# Reading an antibody interface on a LysR-type helix-turn-helix domain

The target is a bacterial HTH lysR-type domain, from a family of DNA-binding transcription regulators. The binder is an antibody Fv, with its heavy chain marked H: and its light chain L:. Residues are numbered sequentially along each chain shown, not by an antibody scheme.

Target sequence: MKVRTKVWIEDDRGKVVFGGGREHMLEAIRHLGSMNKAAKALKMSYRALWARIKSTEDRLGAKLVTTRPGGGKASGSSLTPTGKRFLKSFKLLEDSVHQRADKEFDKIFRDKRTNKK

Starting binder sequence: VH: EVQLVQSGAEVKKPGSSVKVSCKASGGTFSDALFSWVRQAPGQGLEWMGGYLTSAKAANYAQKFQGRVTITADESTSTAYMELSSLRSEDTAVYYCARGPDRYKNIDASDSRAMAYWGQGTLVTVSS VL: DIQMTQSPSSLSASVGDRVTITCRASQSVESYLNWYQQKPGKAPKLLIYDASNLLSGVPSRFSGSGSGTDFTLTISSLQPEDFATYYCQQDNSSPWTFGQGTKLEIK

In silico complex, binder last:
């Protein structure tokens, strides 16, 4: 048996600010350099991706994605410095929670007789 | 321990294609960033592209766009790189590499640095 | 594409010396700069990630510093096993790019 966890962040009104879905969206944008390519890879429309990112940006009061106008060498999308920091912080939170859950799972479920092996 | 084991050396003719495999073990495959990096004899390192397993999508260096295809098979934990329309200047050692493992390298979990490398695959293109 | 330029291209040094290798980016890569060591016939080995973080298991004589466009790898007291080629690499913007390498040779 293995334990798994999910982590998400809510505002004071109980609305989701950020979670695993938006984490994957930011990762895809960062990796692919394009909101269009990220949307395609995640099997969602560009509009849906944009709306989810915009929603989080509005709730955080900060830009997470920057889009350069098309046609130039630097055309496309990337994460802002704030977006990179937030993604990093969320990953650390997720990993810390999961690591603690693994330790507690082993401790609580290893009290069974099989844990001596 | 994360390990990457690549397929063996290949000799190819100009105009043909090569597909190199990279079998990963000991890490979390579903949350990994695989890169392909080549090194021509006596030359430096050149990033060709990367595959983000969570997005099931590859990004390619513009130089290789249209000739390289990077894929992965999650069921066998194997990444692949196929390079087509081979030329003599494609003679190189081809490395697969992956980023830090989310659970084995927690301090580096957001880093995209290439923490683990395969042994390399020599591809020789000659007539 | 962000160009990474290393200095020097080659360097001769003796065991025990302090060695400094620099890497300059053509535009800011923030702190997203990695350092690798490569010995002949071997795959590269990651030493430093995110400019200054030492990968676990890498000897503490290696250190990295810098941000933006200018970065430094330092070996505080050179050991026989440190003679190799060193590469910097940015992962801030695609395509990810390597410096041309710095070959560190025994004097």
């Amino acid at each position: 048996m293995k334990v798994r966890t999910k982590v998400w962040i809510e505002d004071d009104r109980g609305k989701v600010v950020f979670g695993g879905g938006r984490e994957h969206m930011l990762e895809a944008i960062r990796h692919l350099g394009s909101m269009n390519k990220a949307a395609k890879a995640l099997k969602m429309s560009y509009r849906a991706l944009w709306a989810r990112i915009k929603s989080t940006e509005d709730r955080l009061g900060a830009k997470l994605v920057t889009t350069r106008p098309g046609g130039g060498k630097a055309s496309g999308s990337s994460l802002t410095p704030t977006g990179k920091r937030f993604l990093k912080s969320f990953k650390l939170l997720e990993d810390s929670v999961h690591q603690r859950a693994d330790k507690e799972f082993d401790k609580i479920f290893r009290d069974k007789r099989t844990n001596k092996k | 321990e994360v390990q990457l084991v690549q397929s063996g050396a290949e000799v190819k003719k100009p105009g043909s294609s090569v597909k190199v495999s990279c079998k990963a073990s000991g890490g979390t495959f579903s949350d990994a960033l695989f890169s392909w990096v080549r090194q021509a004899p006596g030359q430096g390192l050149e990033w060709m592209g990367g595959y983000l397993t969570s997005a099931k999508a590859a990004n390619y260096a513009q130089k290789f766009q249209g000739r390289v295809t990077i894929t992965a098979d999650e069921s066998t934990s194997t990444a692949y790189m196929e390079l087509s329309s081979l030329r003599s200047e494609d003679t190189a050692v081809y490395y697969c590499a992956r980023g830090p493992d989310r659970y084995k390298n927690i301090d580096a979990s957001d880093s995209r640095a290439m923490a683990y490398w395969g042994q390399g695959t020599l591809v020789t293109v000659s007539s | 594409d962000i160009q990474m330029t290393q200095s020097p291209s080659s360097l001769s040094a003796s065991v025990g010396d302090r060695v400094t290798i620099t890497c300059r980016a053509s535009q800011s890569v923030e702190s997203y700069l990695n350092w690798y060591q490569q010995k002949p016939g071997k795959a590269p080995k990651l030493l430093i990630y995110d400019a200054s973080n030492l990968l676990s298991g890498v000897p503490s004589r290696f250190s990295g510093s810098g941000s933006g466009t200018d970065f430094t790898l330092t070996i505080s007291s050179l050991q026989p096993e440190d003679f190799a080629t060193y590469y910097c690499q940015q992962d801030n913007s695609s395509p990810w790019t390597f410096g041309q390498g710095t070959k560190l040779e025994i004097k």

The site poses a problem of mixed charge. It lies mostly on helices, where Lys84, Lys88, Lys91 and Arg30 crowd close to Glu23, Glu27, Glu94 and Asp95. A binder has to set acids against the bases and bases against the acids, while finding enough neutral surface, such as Leu32, to pack on. A side chain that suits one target residue may sit badly beside its neighbor.

The starting design divided this work. H:Arg102 paired with target Glu23, Glu94 and Asp95, while L:Glu30 paired with target Lys84. The second heavy-chain loop (CDR-H2) lay along target His31. Both the structures and the binding effects described here are a prediction model's plausible guesses; nothing was measured.

Each variant below was built on the current lead, which at first was the starting design.

## H:G50S with H:Y51V

Both mutations were in CDR-H2. The backbone of H:Gly50 hydrogen-bonded to target His31, and H:Tyr51 made only slight contact with the same residue.

Modeling suggested that, upon H:G50S and H:Y51V, the binder lost affinity for the target. The current lead stayed.

H:Ser50 kept the backbone hydrogen bond and H:Val51 still only grazed His31. Elsewhere, a salt bridge between H:Asp110 and target Arg30 disappeared. The contacts did not clearly explain the decline.

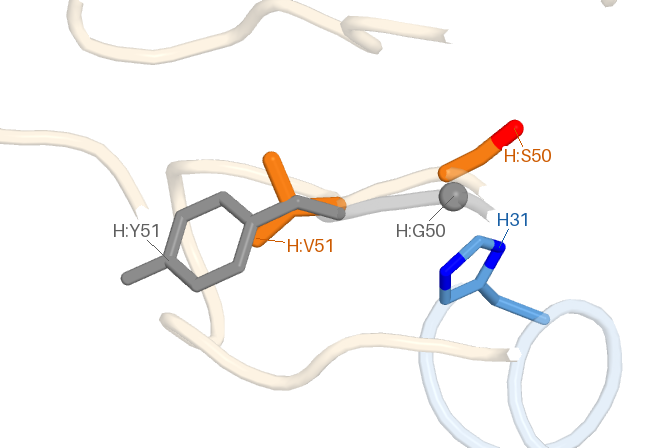
H:G50S and H:Y51V beside target His31, with the old side chains in gray, the new ones in orange and the target in blue. Each close-up shows one of several predicted models, with close polar atoms joined by dashes; the description keeps to bonds found in a majority of the models.

## H:S54L with L:Y32S

H:Ser54, in CDR-H2, lightly touched target His24 and Glu27. L:Tyr32, in the first light-chain loop (CDR-L1), packed against target Lys84.

If you made H:S54L and L:Y32S together, predicted binding went down sharply. The lead was unchanged.

The model offered no reliable placement for this variant, so its contacts could not be read. One plausible factor was the loss of the tyrosine ring that had covered Lys84, but the pair was never separated.

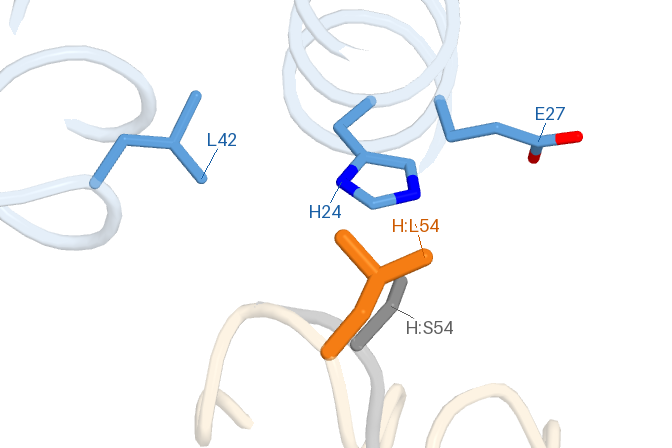
H:S54L near target His24, Glu27 and Leu42.

## H:S109Y

H:Ser109 sat in the long third heavy-chain loop (CDR-H3), where it hydrogen-bonded to target Asp95.

H:S109Y on the target: probable severe impairment, by the model's estimate. The lead stayed as it was.

Again no dependable pose emerged. Tyrosine is much larger than serine, and the likely trouble was fitting that bulk into a spot occupied by a small side chain.

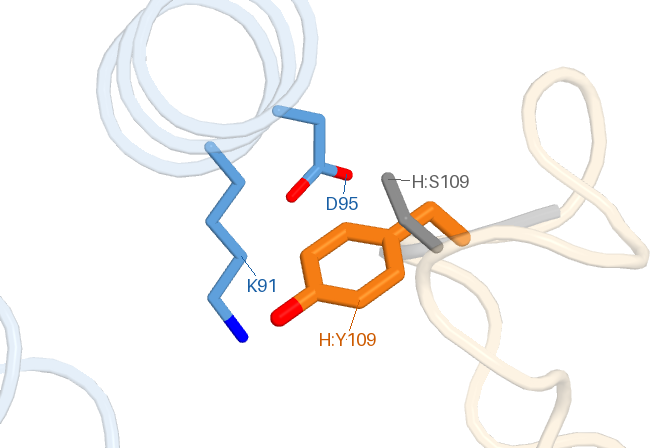
H:S109Y near target Lys91 and Asp95.

## H:R112Y

H:Arg112, also in CDR-H3, packed on target Arg30 even though the two carry like charges. Swapping in an uncharged aromatic ring removed that apparent conflict.

Modeling suggested that, upon H:R112Y, the binder lost a great deal of affinity for the target. The variant was set aside.

Its pose was too uncertain to interpret. Relieving the like-charge contact was evidently not enough in the model, and the contacts could not say why.

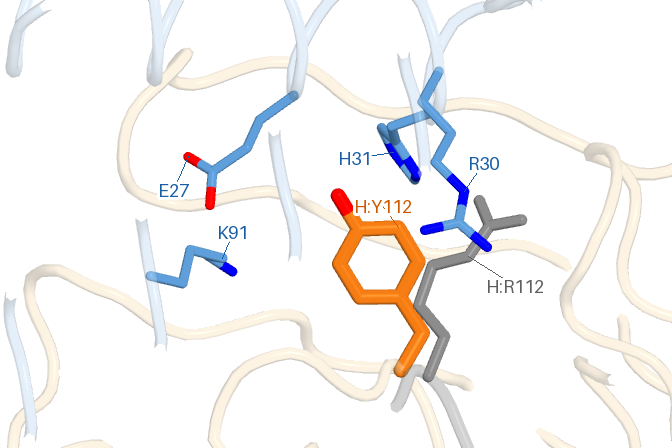
H:R112Y near target Glu27, Arg30, His31 and Lys91.

## H:S54R

This variant returned to H:Ser54 and its light contact with target His24 and Glu27, now testing a long, positively charged side chain.

If you made H:S54R in this binder, predicted binding stayed about the same. The current lead was kept.

H:Arg54 packed on target His24 and hydrogen-bonded to it, probably because it reached farther than serine. The salt bridge between H:Asp110 and target Arg30 was lost. Why the new contacts brought no net gain remained open.

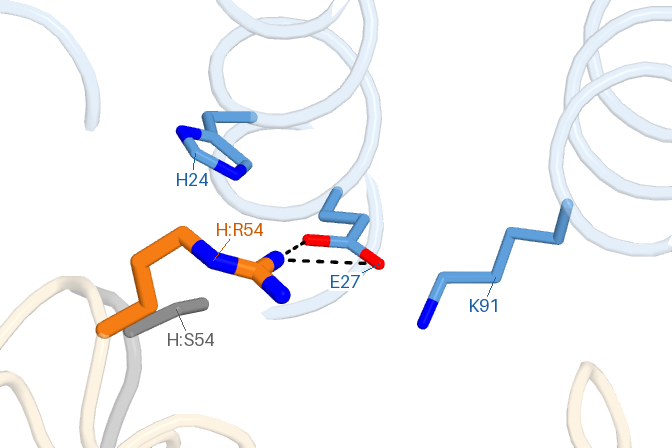
H:S54R near target His24, Glu27 and Lys91.

## L:E30Y

L:Glu30, in CDR-L1, formed a salt bridge with target Lys84. Tyrosine could offer a ring to the lysine, but not a negative charge.

L:E30Y on the target: probable large impairment, as modeled. The lead did not change.

The model could not settle on a pose. The simplest inference was that Lys84 had lost its acidic partner.

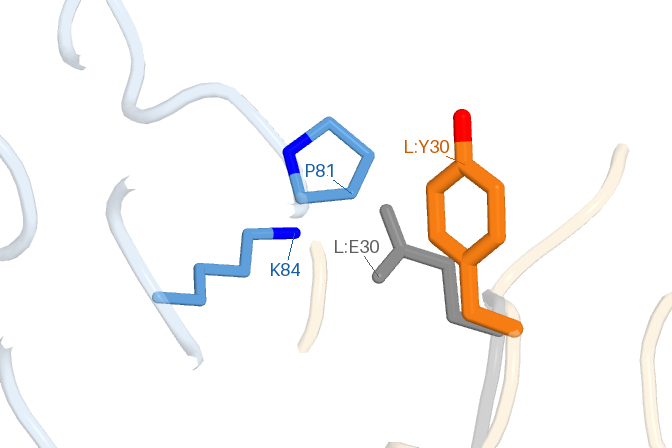
L:E30Y laid onto the earlier design's pose, near target Pro81 and Lys84.

## H:L52I with H:A58G

H:Leu52 packed on target Glu27 and His31 from CDR-H2. H:Ala58, in the same loop, brushed target His31 and Leu32.

Modeling suggested that, upon H:L52I and H:A58G, the binder lost much of its affinity for the target. The lead carried on unchanged.

With no trustworthy pose, the new contacts were unknown. Isoleucine has a different shape from leucine and glycine is more flexible than alanine; either could have disturbed the loop, and the pair could not show which mattered.

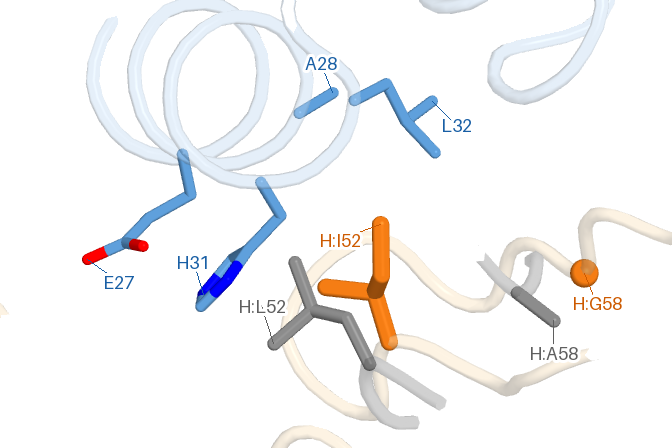
H:L52I and H:A58G near target Glu27, Ala28, His31 and Leu32.

## H:R112E

Here H:Arg112, packed beside target Arg30, was replaced by an acid. On local charge alone, glutamate should have suited Arg30 better.

If you made H:R112E in this binder, predicted binding went down by a wide margin. The lead was retained.

The model found no convincing pose, so no contact could account for the result. Opposite charge beside Arg30 was not sufficient here.

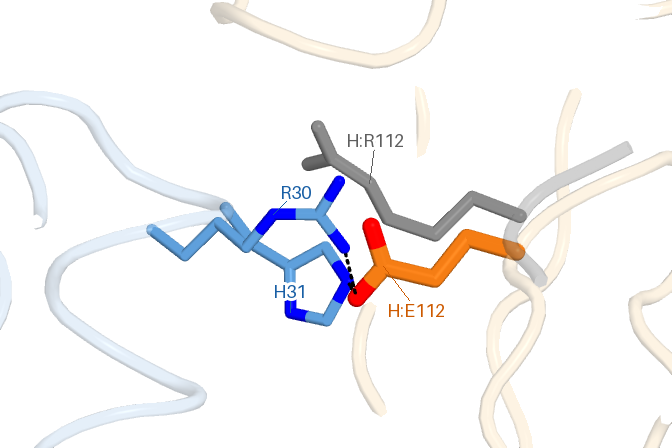
H:R112E near target Arg30 and His31.

## H:D110N with H:A115R

H:Asp110, in CDR-H3, formed a salt bridge with target Arg30 and packed on target Lys88 and Lys91. H:Ala115, in the same loop, had no steady contact with the target.

H:D110N and H:A115R on the target: probable improvement, according to the model. This variant became the current lead.

H:Asn110 kept its packing on Lys88 and Lys91 but gave up the salt bridge. H:Arg115 still made no steady contact, while H:Ile106 newly packed on target Gln99. These contacts did not plainly explain the gain, and neither mutation could be credited alone.

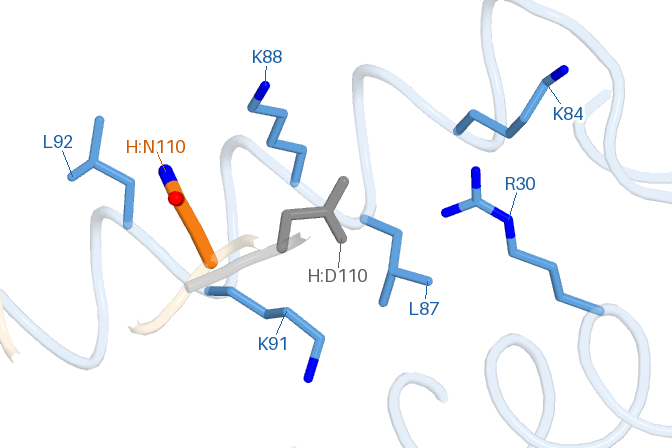
H:D110N near target Arg30, Lys84, Leu87, Lys88, Lys91 and Leu92.

## H:A55L with H:R112K

H:Ala55, in CDR-H2, lightly touched target Ala28, Ala41 and Leu42. H:Arg112 still packed on target Arg30, and lysine preserved its positive charge.

Modeling suggested that, upon H:A55L and H:R112K, the binder roughly retained its affinity for the target. The lead stayed in place.

H:Leu55 packed on target His24, Ala28, His31 and Leu42, as a larger nonpolar side chain might. H:Lys112 kept its contact with Arg30 and added a salt bridge with target Glu27. Why these additions gave no predicted benefit was unclear.

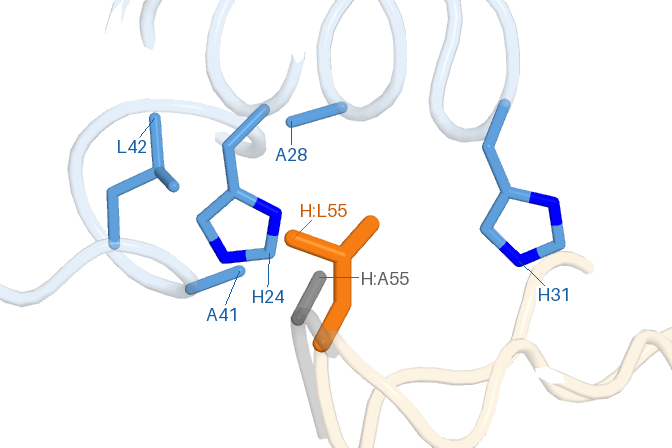
H:A55L near target His24, Ala28, His31, Ala41 and Leu42.

## H:S109Y, revisited

The same mutation was now tried on the lead carrying H:Asn110 and H:Arg115. H:Ser109 still hydrogen-bonded to target Asp95.

If you made H:S109Y in this background, predicted binding again went down steeply. The lead was not replaced.

There was still no reliable pose. Changing the neighboring residue had not made room for tyrosine, if size was indeed the obstacle.

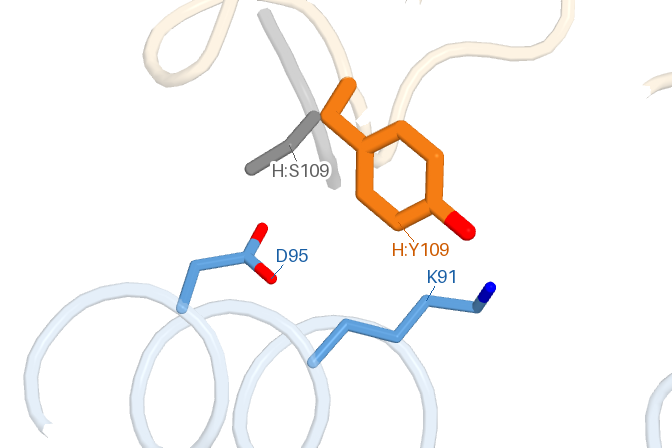
H:S109Y in the later background, near target Lys91 and Asp95.

## H:Y103D with H:I106Y

Both positions lay in CDR-H3. H:Tyr103 packed on target Arg4 and His98, and H:Ile106 packed on target Gln99.

H:Y103D and H:I106Y on the target: probable large improvement, in the model's view. The variant became the current lead.

H:Asp103 formed salt bridges with target Lys2 and Arg4. H:Tyr106 packed on target Asp95, His98 and Gln99, a wider footprint than isoleucine's. An acid facing two bases and a larger aromatic side chain both fit the gain, but the two shares were not separated.

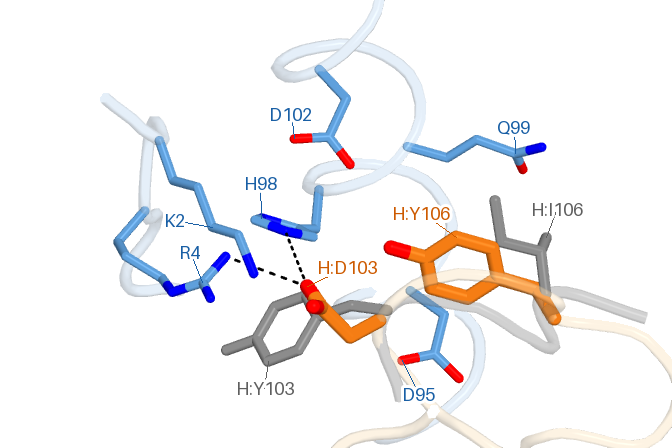
H:Y103D and H:I106Y near target Lys2, Arg4, Asp95, His98, Gln99 and Asp102.

## H:S109Y, once more

The new lead offered a third background. H:Ser109 kept its hydrogen bond to target Asp95.

Modeling suggested that, upon H:S109Y, the binder lost a large amount of affinity for the target. The lead stood.

This time the contacts could be read. H:Tyr109 packed on target Lys91 and Asp95, but H:Arg102 lost its salt bridges with target Glu23 and Asp95. The bulky ring had probably displaced the arginine.

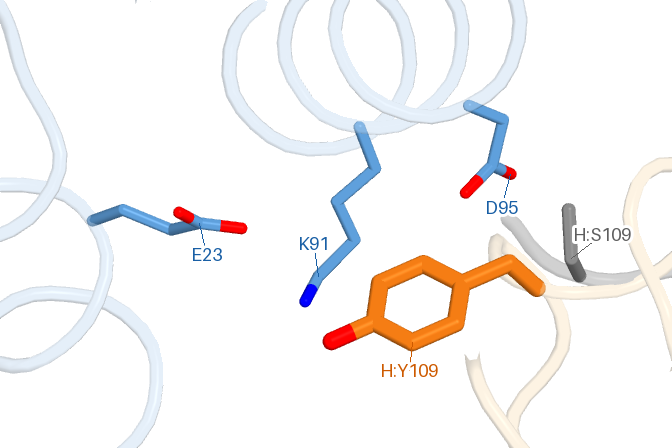
H:S109Y near target Glu23, Lys91 and Asp95.

## H:R112W with L:Y32V

H:Arg112 packed on target Arg30, and L:Tyr32 packed on target Lys84. The mutations enlarged one side chain and trimmed the other.

If you made H:R112W and L:Y32V together, predicted binding went down severely. The lead was kept.

H:Trp112 packed on target Glu27, Arg30 and His31, but L:Val32 only grazed Arg30. H:Arg102 also lost its salt bridge with target Glu23. More packing at one position may not have repaid lost charge pairing, though the two mutations remained entangled.

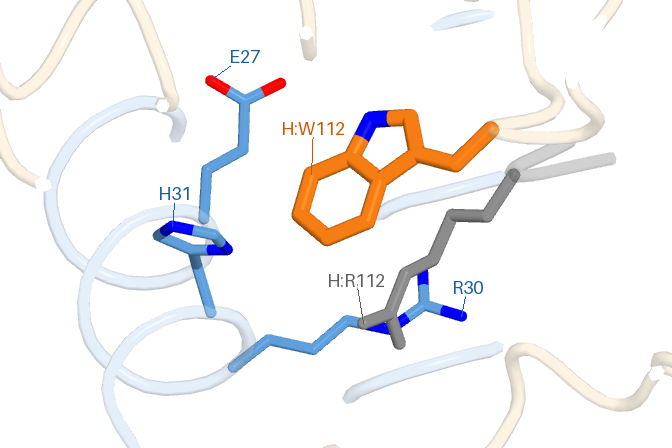
H:R112W near target Glu27, Arg30 and His31.

## H:Y106P with H:D107G

H:Tyr106 packed on target Asp95, His98 and Gln99. Its neighbor, H:Asp107, had no steady target contact.

H:Y106P and H:D107G on the target: probable major impairment, as predicted. The lead remained.

H:Pro106 kept only the packing on Gln99, and H:Gly107 still touched nothing steadily. Salt bridges from H:Arg102 to target Glu23 and from H:Asp103 to target Lys2 were also lost. Losing the aromatic ring probably contributed, but a changed loop shape could have too.

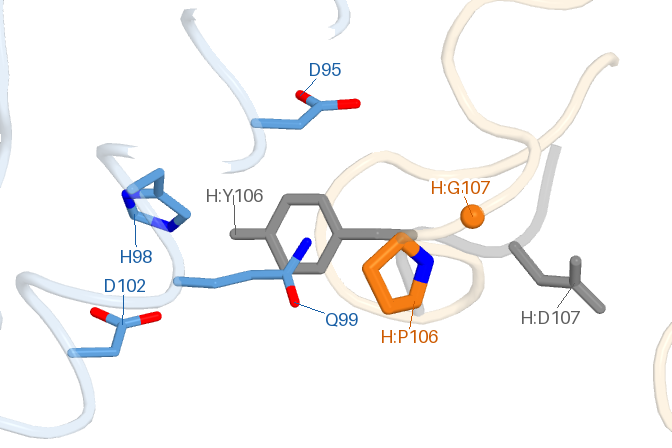
H:Y106P and H:D107G near target Asp95, His98, Gln99 and Asp102.

## H:N110G

In the lead, H:Asn110 hydrogen-bonded to target Lys88 through both its backbone and its side chain. It also packed on target Lys88, Lys91 and Leu92. Glycine has no side chain with which to do the same.

Modeling suggested that, upon H:N110G, the binder gained affinity for the target. The variant became the lead.

H:Gly110 made only faint contacts with Lys88, Lys91, Leu92 and Asp95, while H:Ser109 now packed on Asp95 too. The contacts lost at position 110 did not explain the gain; extra freedom for the loop was one possibility.

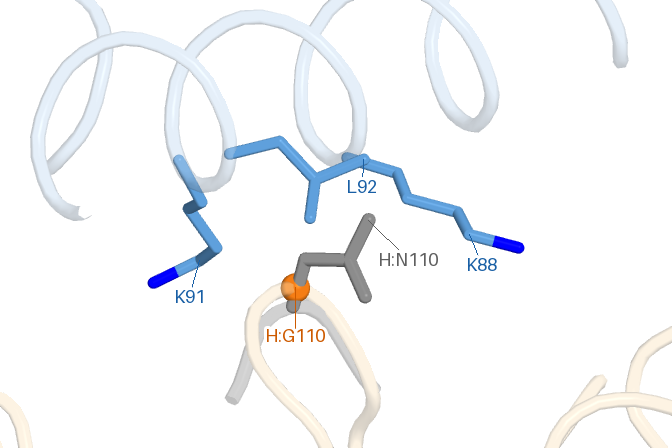
H:N110G near target Lys88, Lys91 and Leu92.

## The final design

The last lead was the best overall, with predicted binding far better than the starting design's. It carried H:Y103D, H:I106Y, H:D110G and H:A115R, and its interface was modeled with confidence.

Final binder sequence: VH: EVQLVQSGAEVKKPGSSVKVSCKASGGTFSDALFSWVRQAPGQGLEWMGGYLTSAKAANYAQKFQGRVTITADESTSTAYMELSSLRSEDTAVYYCARGPDRDKNYDASGSRAMRYWGQGTLVTVSS VL: DIQMTQSPSSLSASVGDRVTITCRASQSVESYLNWYQQKPGKAPKLLIYDASNLLSGVPSRFSGSGSGTDFTLTISSLQPEDFATYYCQQDNSSPWTFGQGTKLEIK

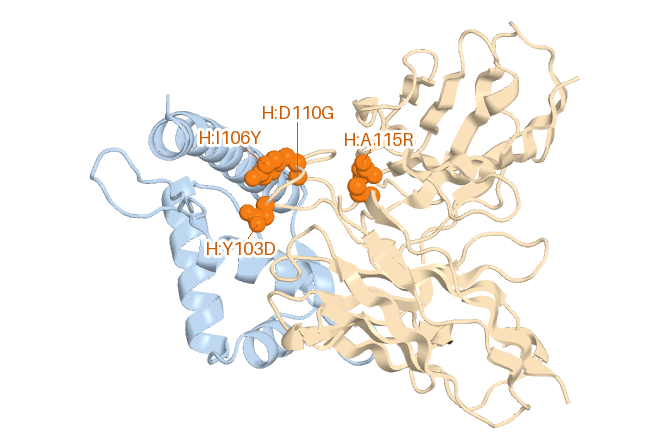
The whole final complex, with the target in pale blue, the binder in pale orange and the side chains changed from the start as orange spheres.

## What this target wants from a binder

The predictions favored matching charge residue by residue. H:102 held an arginine facing target Glu23, Glu94 and Asp95. It was never mutated, but several of the poorest variants had lost some of its salt bridges. At H:103, an acid suited target Lys2 and Arg4, and at H:106 a tyrosine suited the surface around His98 and Gln99. Those two arrived together, so their separate value is unknown.

Size mattered beside them. H:109 favored a small serine near Asp95, and tyrosine fared badly in all three backgrounds. H:110 favored glycine over asparagine; the earlier step from aspartate to asparagine came with H:A115R, so its own effect is uncertain.

H:112 favored a long, positively charged side chain despite nearby Arg30. Lysine was tolerated alongside H:A55L, whereas tyrosine and glutamate each did poorly alone, and tryptophan did poorly with a partner mutation. Judging by the nearest charge would have misled here.

In CDR-H2, the backbones of H:50 and H:57 and the side chain of H:Asn59 hydrogen-bonded to His31, while H:Leu52 packed beside them. The predictions favor leaving this loop largely alone, although H:54 accepted arginine without gain.

On the light chain, L:30 needed an acid for Lys84, as its single mutation indicated. An aromatic residue at L:32 also looked useful, though both replacements there were tested in pairs. In the final model, L:Asp50 paired with Lys88 and L:Asn92 hydrogen-bonded to Lys84.

What to avoid, on these predictions, is bulk at H:109, loss of positive charge at H:112, loss of the acid at L:30, and any change that pulls H:Arg102 away from its acidic partners.